# Designing a nanobody against endoribonuclease L-PSP

A leucine on a loop stands out as a greasy spot in a site rich in aspartates and glutamates. The site belongs to the target, endoribonuclease L-PSP from Coriobacteriia, and the binder is a nanobody.

Target sequence: MKYSINAALAPEALGPYSQGTTAGRLVFAAGQVAVREDDPSRLVDGGITEQTERVIQIVSVLLAEAGCTLADVAQTTVYLADLDDLDAMNEVYGRHFVTPAPARSVVEVARLPLGALVEMDCVACR

Starting nanobody: QVQLQESGGGLVQPGGSLRLSCAASGFTSNIVEMRWYRQAPGEEREFVAFIKVRKGKINYADSVKGRFTISRDNGKNTLYLQMNSLKPEDTAVYFCVARIRGSPPSWGQGTQVTVSS

A model of the two together, with the target as the first chain:
Amino acid sequence: MKYSINAALAPEALGPYSQGTTAGRLVFAAGQVAVREDDPSRLVDGGITEQTERVIQIVSVLLAEAGCTLADVAQTTVYLADLDDLDAMNEVYGRHFVTPAPARSVVEVARLPLGALVEMDCVACR
Amino acid sequence: QVQLQESGGGLVQPGGSLRLSCAASGFTSNIVEMRWYRQAPGEEREFVAFIKVRKGKINYADSVKGRFTISRDNGKNTLYLQMNSLKPEDTAVYFCVARIRGSPPSWGQGTQVTVSS
Repeated sequence: MKYSINAALAPEALGPYSQGTTAGRLVFAAGQVAVREDDPSRLVDGGITEQTERVIQIVSVLLAEAGCTLADVAQTTVYLADLDDLDAMNEVYGRHFVTPAPARSVVEVARLPLGALVEMDCVACR
Repeated sequence: QVQLQESGGGLVQPGGSLRLSCAASGFTSNIVEMRWYRQAPGEEREFVAFIKVRKGKINYADSVKGRFTISRDNGKNTLYLQMNSLKPEDTAVYFCVARIRGSPPSWGQGTQVTVSS
């Protein structure tokens, strides 16, 4: 059966979606942008490095609600506003997603919510 | 390598303005983003603003939004920071930073801005 994740320490879902869902052994984290903890209508200060760090932190909080860590992630999708940020994003990402790393897609998009530089979703297996 | 040289710092009264410049030289074709950071004595470095080279996206720290303007002169590889309505809390060494495709970022030496009556 499908169940919603509702993590108090992660940004509220502002729309017709859940922060994440579980379906059997699979855990899905909704795409996250780097919103501030104190004001989720705004992004953290900084650029791709700071935003990638914050996005991964939010995803970690969501996964923890379902009993998972980043080590349980099987797949990520990373959306970049500018593919010139790939190397800098990878530097942060590689510190968090260690071997065996998730399967991954990275794509450049026209725009992200709030003018974000990066968004990430993932699928974990528990 | 990319070398960065800041200029334009100085002493200014509260409410005043300064314009910082950062000239980039060397292998500048791989610069993908340019930034301003600042650091007050005894404080950690604080992000001020960035500008992306390819798409031109700009962002500011909340503390400077509406008062500071970042810009670039493509023809001369020069980054600018126009600082208006300066406050004593803007006193810091301001650093220019270039993010370079495939390399660690390059930092300038910094330029002192002092806002004092």

All structures and mutation effects here come from computer prediction, with nothing measured. Each step makes one mutation in the template, the best design so far. Numbering runs sequentially along each chain, without an antibody scheme.

## Step 1: K57M

Q: The starting nanobody has no reliable placement, so the contacts of its CDR2 residue K57 are unknown. What does methionine do there?

A: It is predicted to boost binding greatly, and joins the template. M57 rests against target A81 and L117, nonpolar residues that probably suit it better than charged lysine.

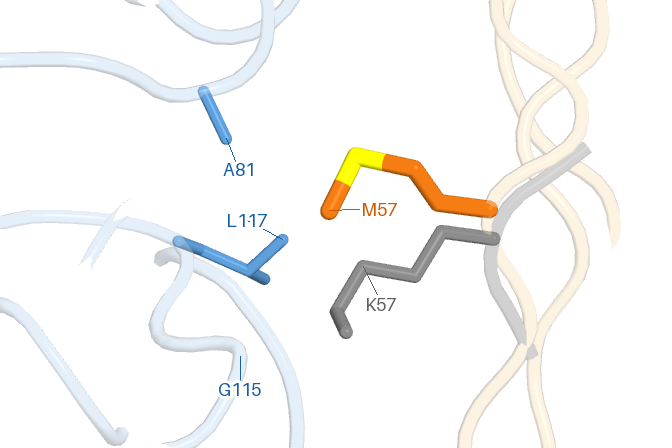
K57M, with the old side chain gray, the new one orange, and target A81, G115 and L117 blue. Dashes in these pictures mark polar contacts in a single prediction; the text goes by what most predictions agree on, which may be fewer bonds.

## Step 2: K55M

Q: K55 in CDR2 forms a salt bridge with target E108, touches D82 and hydrogen-bonds to the backbone of A81 and V109. How does methionine compare?

A: Predicted binding diminishes sharply, and no dependable pose remains. Methionine has similar reach but lacks the charged amino group that likely anchors this position.

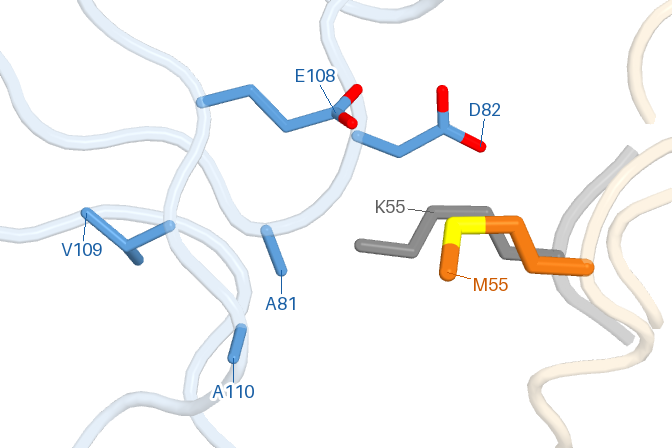
K55M laid onto the template's pose, with target A81, D82, E108, V109 and A110.

## Step 3: K52H

Q: K52 in CDR2 pairs its charge with target D85. What if it becomes histidine?

A: A large boost in binding is predicted, and K52H is carried forward. H52 hydrogen-bonds to D85 and lies against target D82 and L117, so the ring may combine polar bonding with closer packing. Other contacts shift too: binder R35 gains a salt bridge to target E50, while binder R54 loses one to D84.

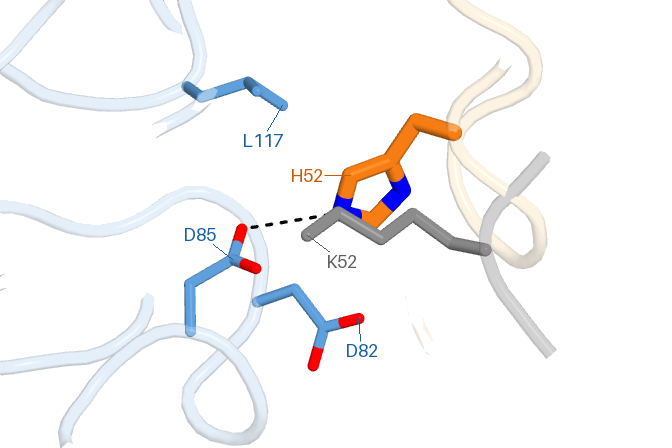
K52H with target D82, D85 and L117.

## Step 4: I100L

Q: I100 in CDR3 has no lasting contact with the target. What follows from leucine?

A: Predicted binding is about unchanged, and the template keeps isoleucine. Leucine makes no consistent contact either, which may explain why this similar side chain matters little.

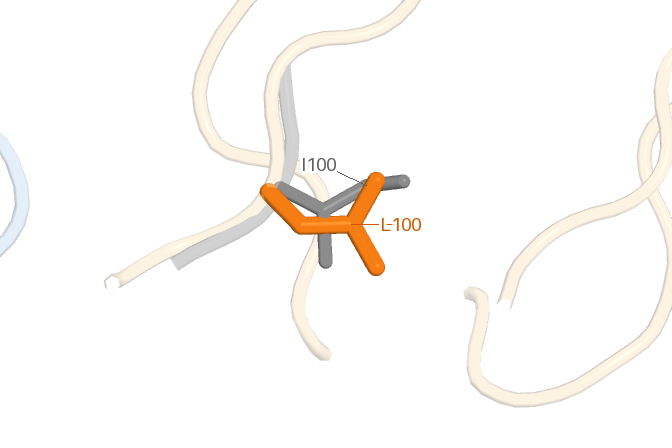
I100L, with no target residue close enough to draw.

## Step 5: M57I

Q: Binder M57 leans on target L117. How does isoleucine fare?

A: It is predicted to diminish binding, so methionine stays. I57 only grazes target G115, A116 and L117. Being nonpolar is apparently not enough without methionine's length and flexibility.

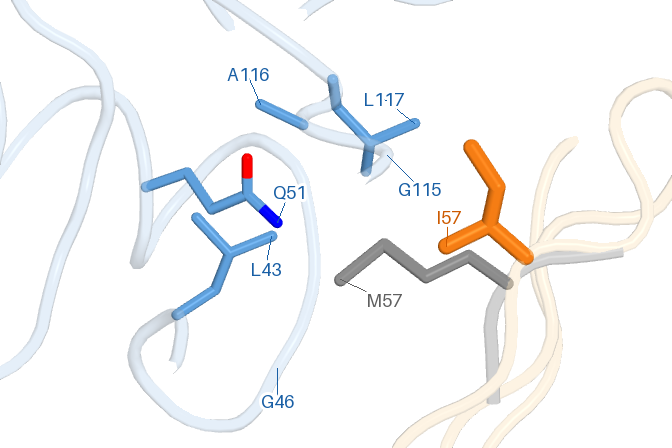
M57I with target residues including G115, A116 and L117.

## Step 6: R99L

Q: R99 in CDR3 makes a salt bridge with target D85 and sits against A88, both helix residues. What happens with leucine?

A: Modelled binding diminishes greatly, and the nanobody cannot be placed reliably. The likely cause is that leucine offers no charge to pair with D85.

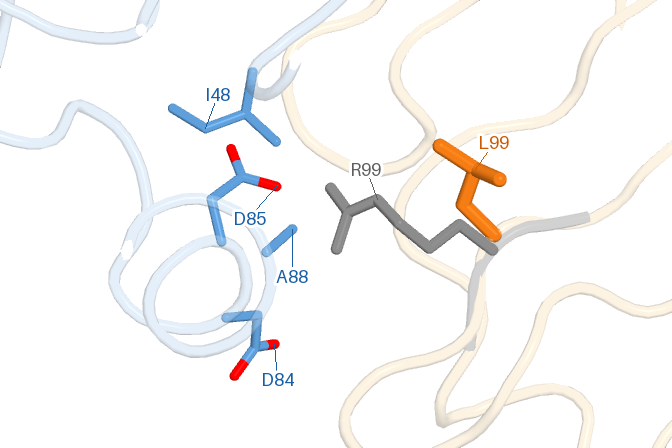
R99L laid onto the template's pose, with target I48, D84, D85 and A88.

## Step 7: R99V

Q: What if binder R99, in contact with target D85 and A88, becomes valine?

A: This too is predicted to diminish binding greatly, leaving the pose uncertain. Short, uncharged valine presumably cannot replace the salt bridge.

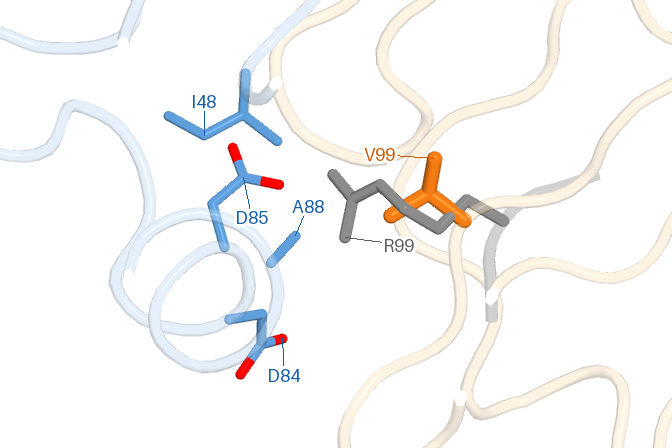
R99V with target I48, D84, D85 and A88.

## Step 8: V32S

Q: V32 in CDR1 nestles against target D84. What does small, polar serine do?

A: Binding is predicted to diminish steeply. S32 merely brushes target D85, and binder R99 loses its salt bridge to that residue. Valine's bulk may help hold neighbouring contacts in register.

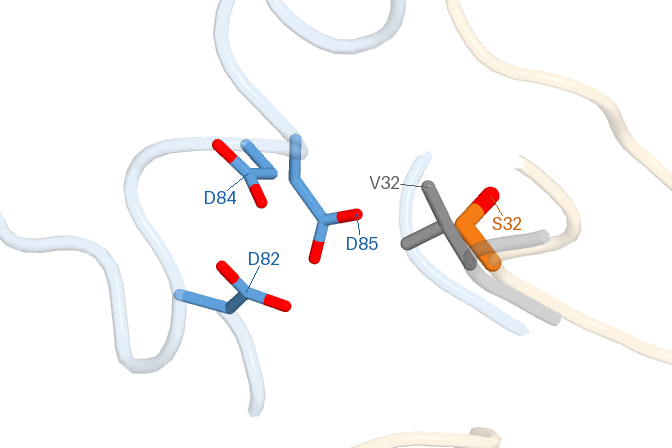
V32S with target D82, D84 and D85.

## Step 9: N59V

Q: N59 in CDR2 touches target D45 and hydrogen-bonds to the backbone of G46. What is the effect of valine?

A: It greatly diminishes predicted binding. V59 still meets D45, but its side chain cannot hydrogen-bond, which points to the lost G46 bond as the cause.

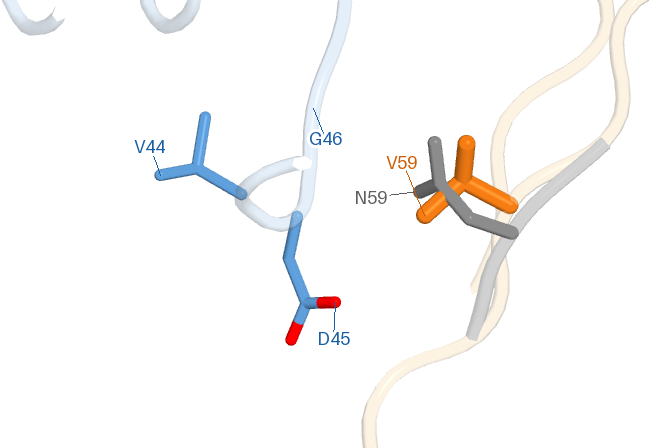
N59V with target V44, D45 and G46.

## Step 10: V32W

Q: Suppose binder V32, lying against target D84, becomes tryptophan. What then?

A: Binding is predicted to diminish greatly, and no trustworthy pose emerges. The ring may be too large. Together with serine, this suggests a space suited to valine's size.

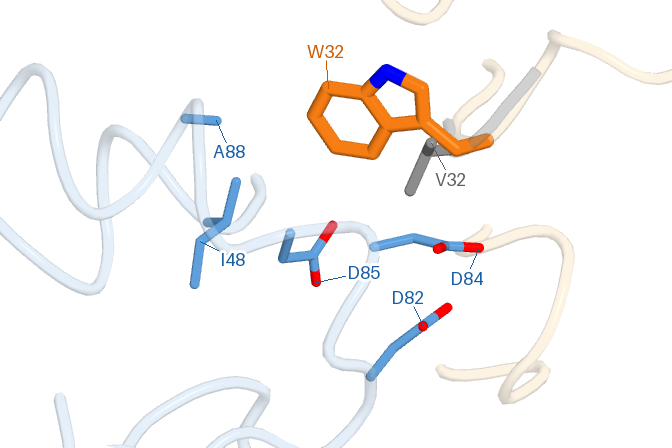
V32W with target residues including D82, D84 and D85.

## Step 11: R35T

Q: R35 in CDR1 forms a salt bridge with target E50. How does threonine perform?

A: Expected binding is much diminished, and the nanobody's placement becomes unclear. Threonine probably has too little reach, as well as no charge, to engage this patch.

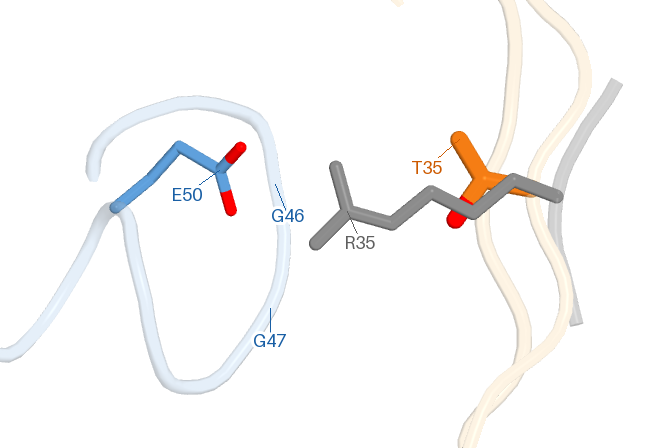
R35T with target G46, G47 and E50.

## Step 12: F50E

Q: F50 in CDR2 covers target G46 and G47. What comes of glutamate here?

A: The mutation is predicted to diminish binding severely. The glutamate only skims target G47 and L117, and binder R35 loses its salt bridge. Glycines leave backbone exposed, which likely suits a flat ring better than an acid in these acidic surroundings.

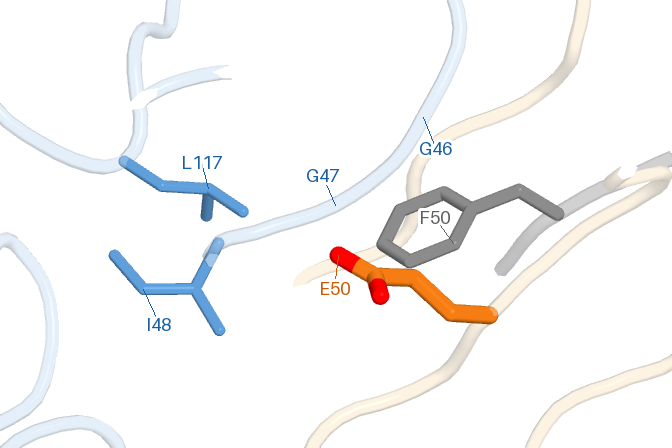
F50E with target G46, G47, I48 and L117.

## Step 13: N59R

Q: Binder N59 meets target D45 and bonds to the G46 backbone. What does arginine bring?

A: Predicted binding diminishes by a wide margin. R59 touches target L43 and D45 but, like valine, lacks the backbone bond. That precise bond seems worth more here than a positive charge.

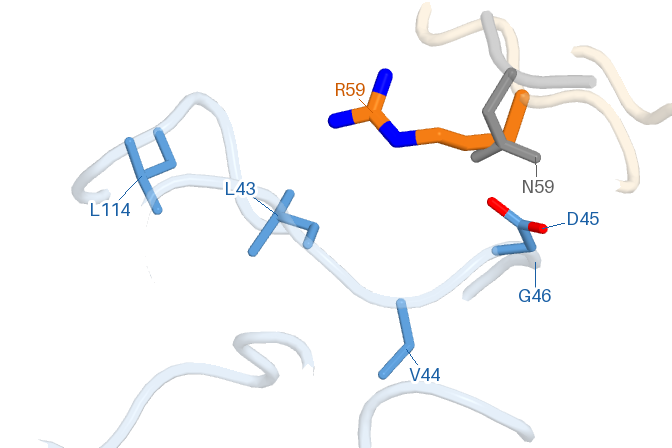
N59R with target residues including L43, D45 and G46.

## Step 14: R99N

Q: What happens when polar asparagine replaces binder R99 beside target D85 and A88?

A: It is predicted to diminish binding greatly. N99 makes only glancing contact with target I48, T49 and A88, despite new hydrogen bonds elsewhere. As with leucine and valine, the missing D85 salt bridge is the probable cause.

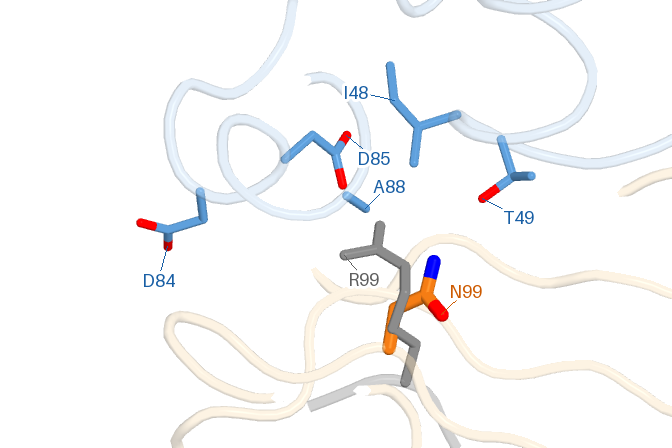
R99N with target I48, T49, D84, D85 and A88.

## Step 15: G102R

Q: G102 in CDR3 lightly touches target D87. What does arginine change?

A: Modelled binding stays about level, and glycine is retained. R102 also just brushes D87, suggesting that a nearby opposite charge adds little unless it actually pairs.

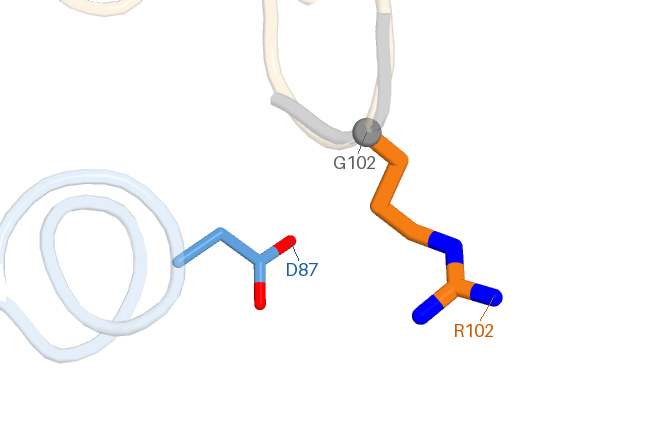
G102R with target D87.

## Step 16: R35F

Q: Binder R35 pairs with target E50. What if it becomes phenylalanine?

A: Binding is predicted to diminish, so arginine stays. The salt bridge goes, but F35 settles against target G46, and binder E33 gains contacts with target G47 and I48. These may explain why the loss is smaller than with threonine.

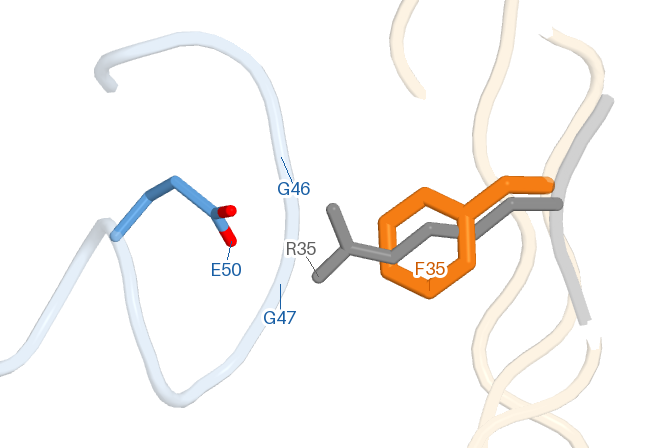
R35F with target G46, G47 and E50.

## Step 17: E33F

Q: E33 in CDR1 lies near target D85, another negative charge. How does uncharged phenylalanine do?

A: It sharply diminishes predicted binding, leaving no credible pose. The contacts do not explain this, although the ring might crowd its neighbours.

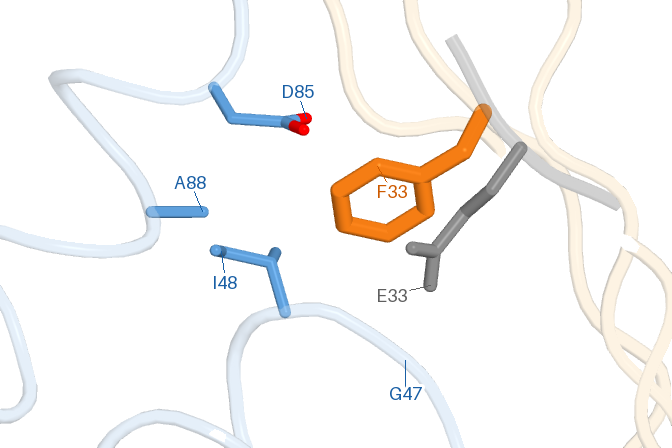
E33F with target G47, I48, D85 and A88.

## Step 18: I100A

Q: Binder I100 makes no persistent target contact. What does trimming it to alanine do?

A: It is predicted to boost binding, and enters the template. A100 has no stable contact either, but the backbone of binder G102 gains a hydrogen bond to target D87, and binder D62 no longer sits near the like-charged target D45. Alanine, unlike the bulkier leucine, may let CDR3 settle differently.

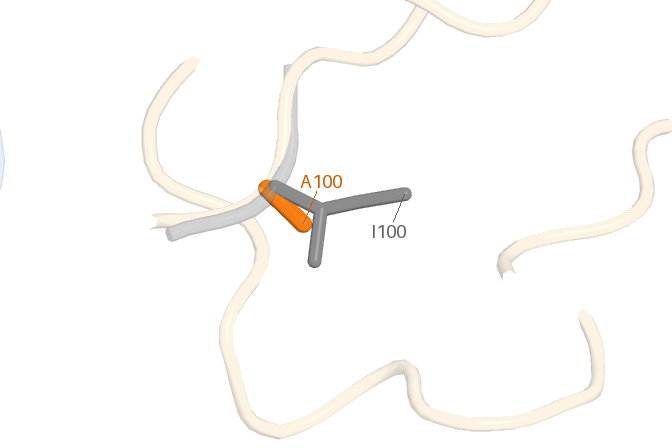
I100A, with no target residue close enough to draw.

## The design with K52H, K57M and I100A

The best design carries these three mutations, which together are predicted to boost binding greatly over the start and give a confidently modelled interface.

Final sequence: QVQLQESGGGLVQPGGSLRLSCAASGFTSNIVEMRWYRQAPGEEREFVAFIHVRKGMINYADSVKGRFTISRDNGKNTLYLQMNSLKPEDTAVYFCVARARGSPPSWGQGTQVTVSS

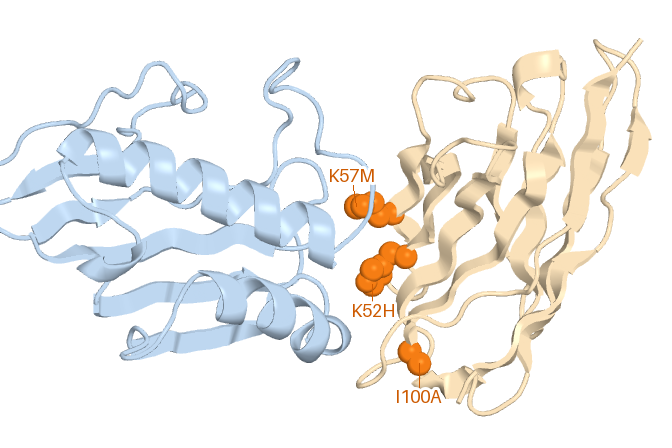
The whole complex, with the target pale blue, the binder pale orange, and the side chains from K52H, K57M and I100A as orange spheres.

## What this target wants

The predictions favor long, positive side chains placed where they can bond. Binder R35 pairs with target E50, binder R99 pairs with D85, and binder K55 bonds to the backbone of A110. Binder R54, R101 and D62 also form salt bridges, though no step tests them.

Among these charges, the predictions favor closely matched shapes: flexible M57 against target L117, aromatic F50 over target G46 and G47, and compact V32 against target D84. Binder H52 and N59 supply hydrogen bonds to target D85 and the G46 backbone, respectively. At binder position 100, small alanine is preferred, apparently for indirect reasons.

They disfavor removing the charge at binder positions 35, 55 or 99, putting an acid on the target's glycines, resizing V32, or giving up N59's hydrogen bond. They also disfavor a bulky ring in place of binder E33, even though that glutamate sits near a like charge.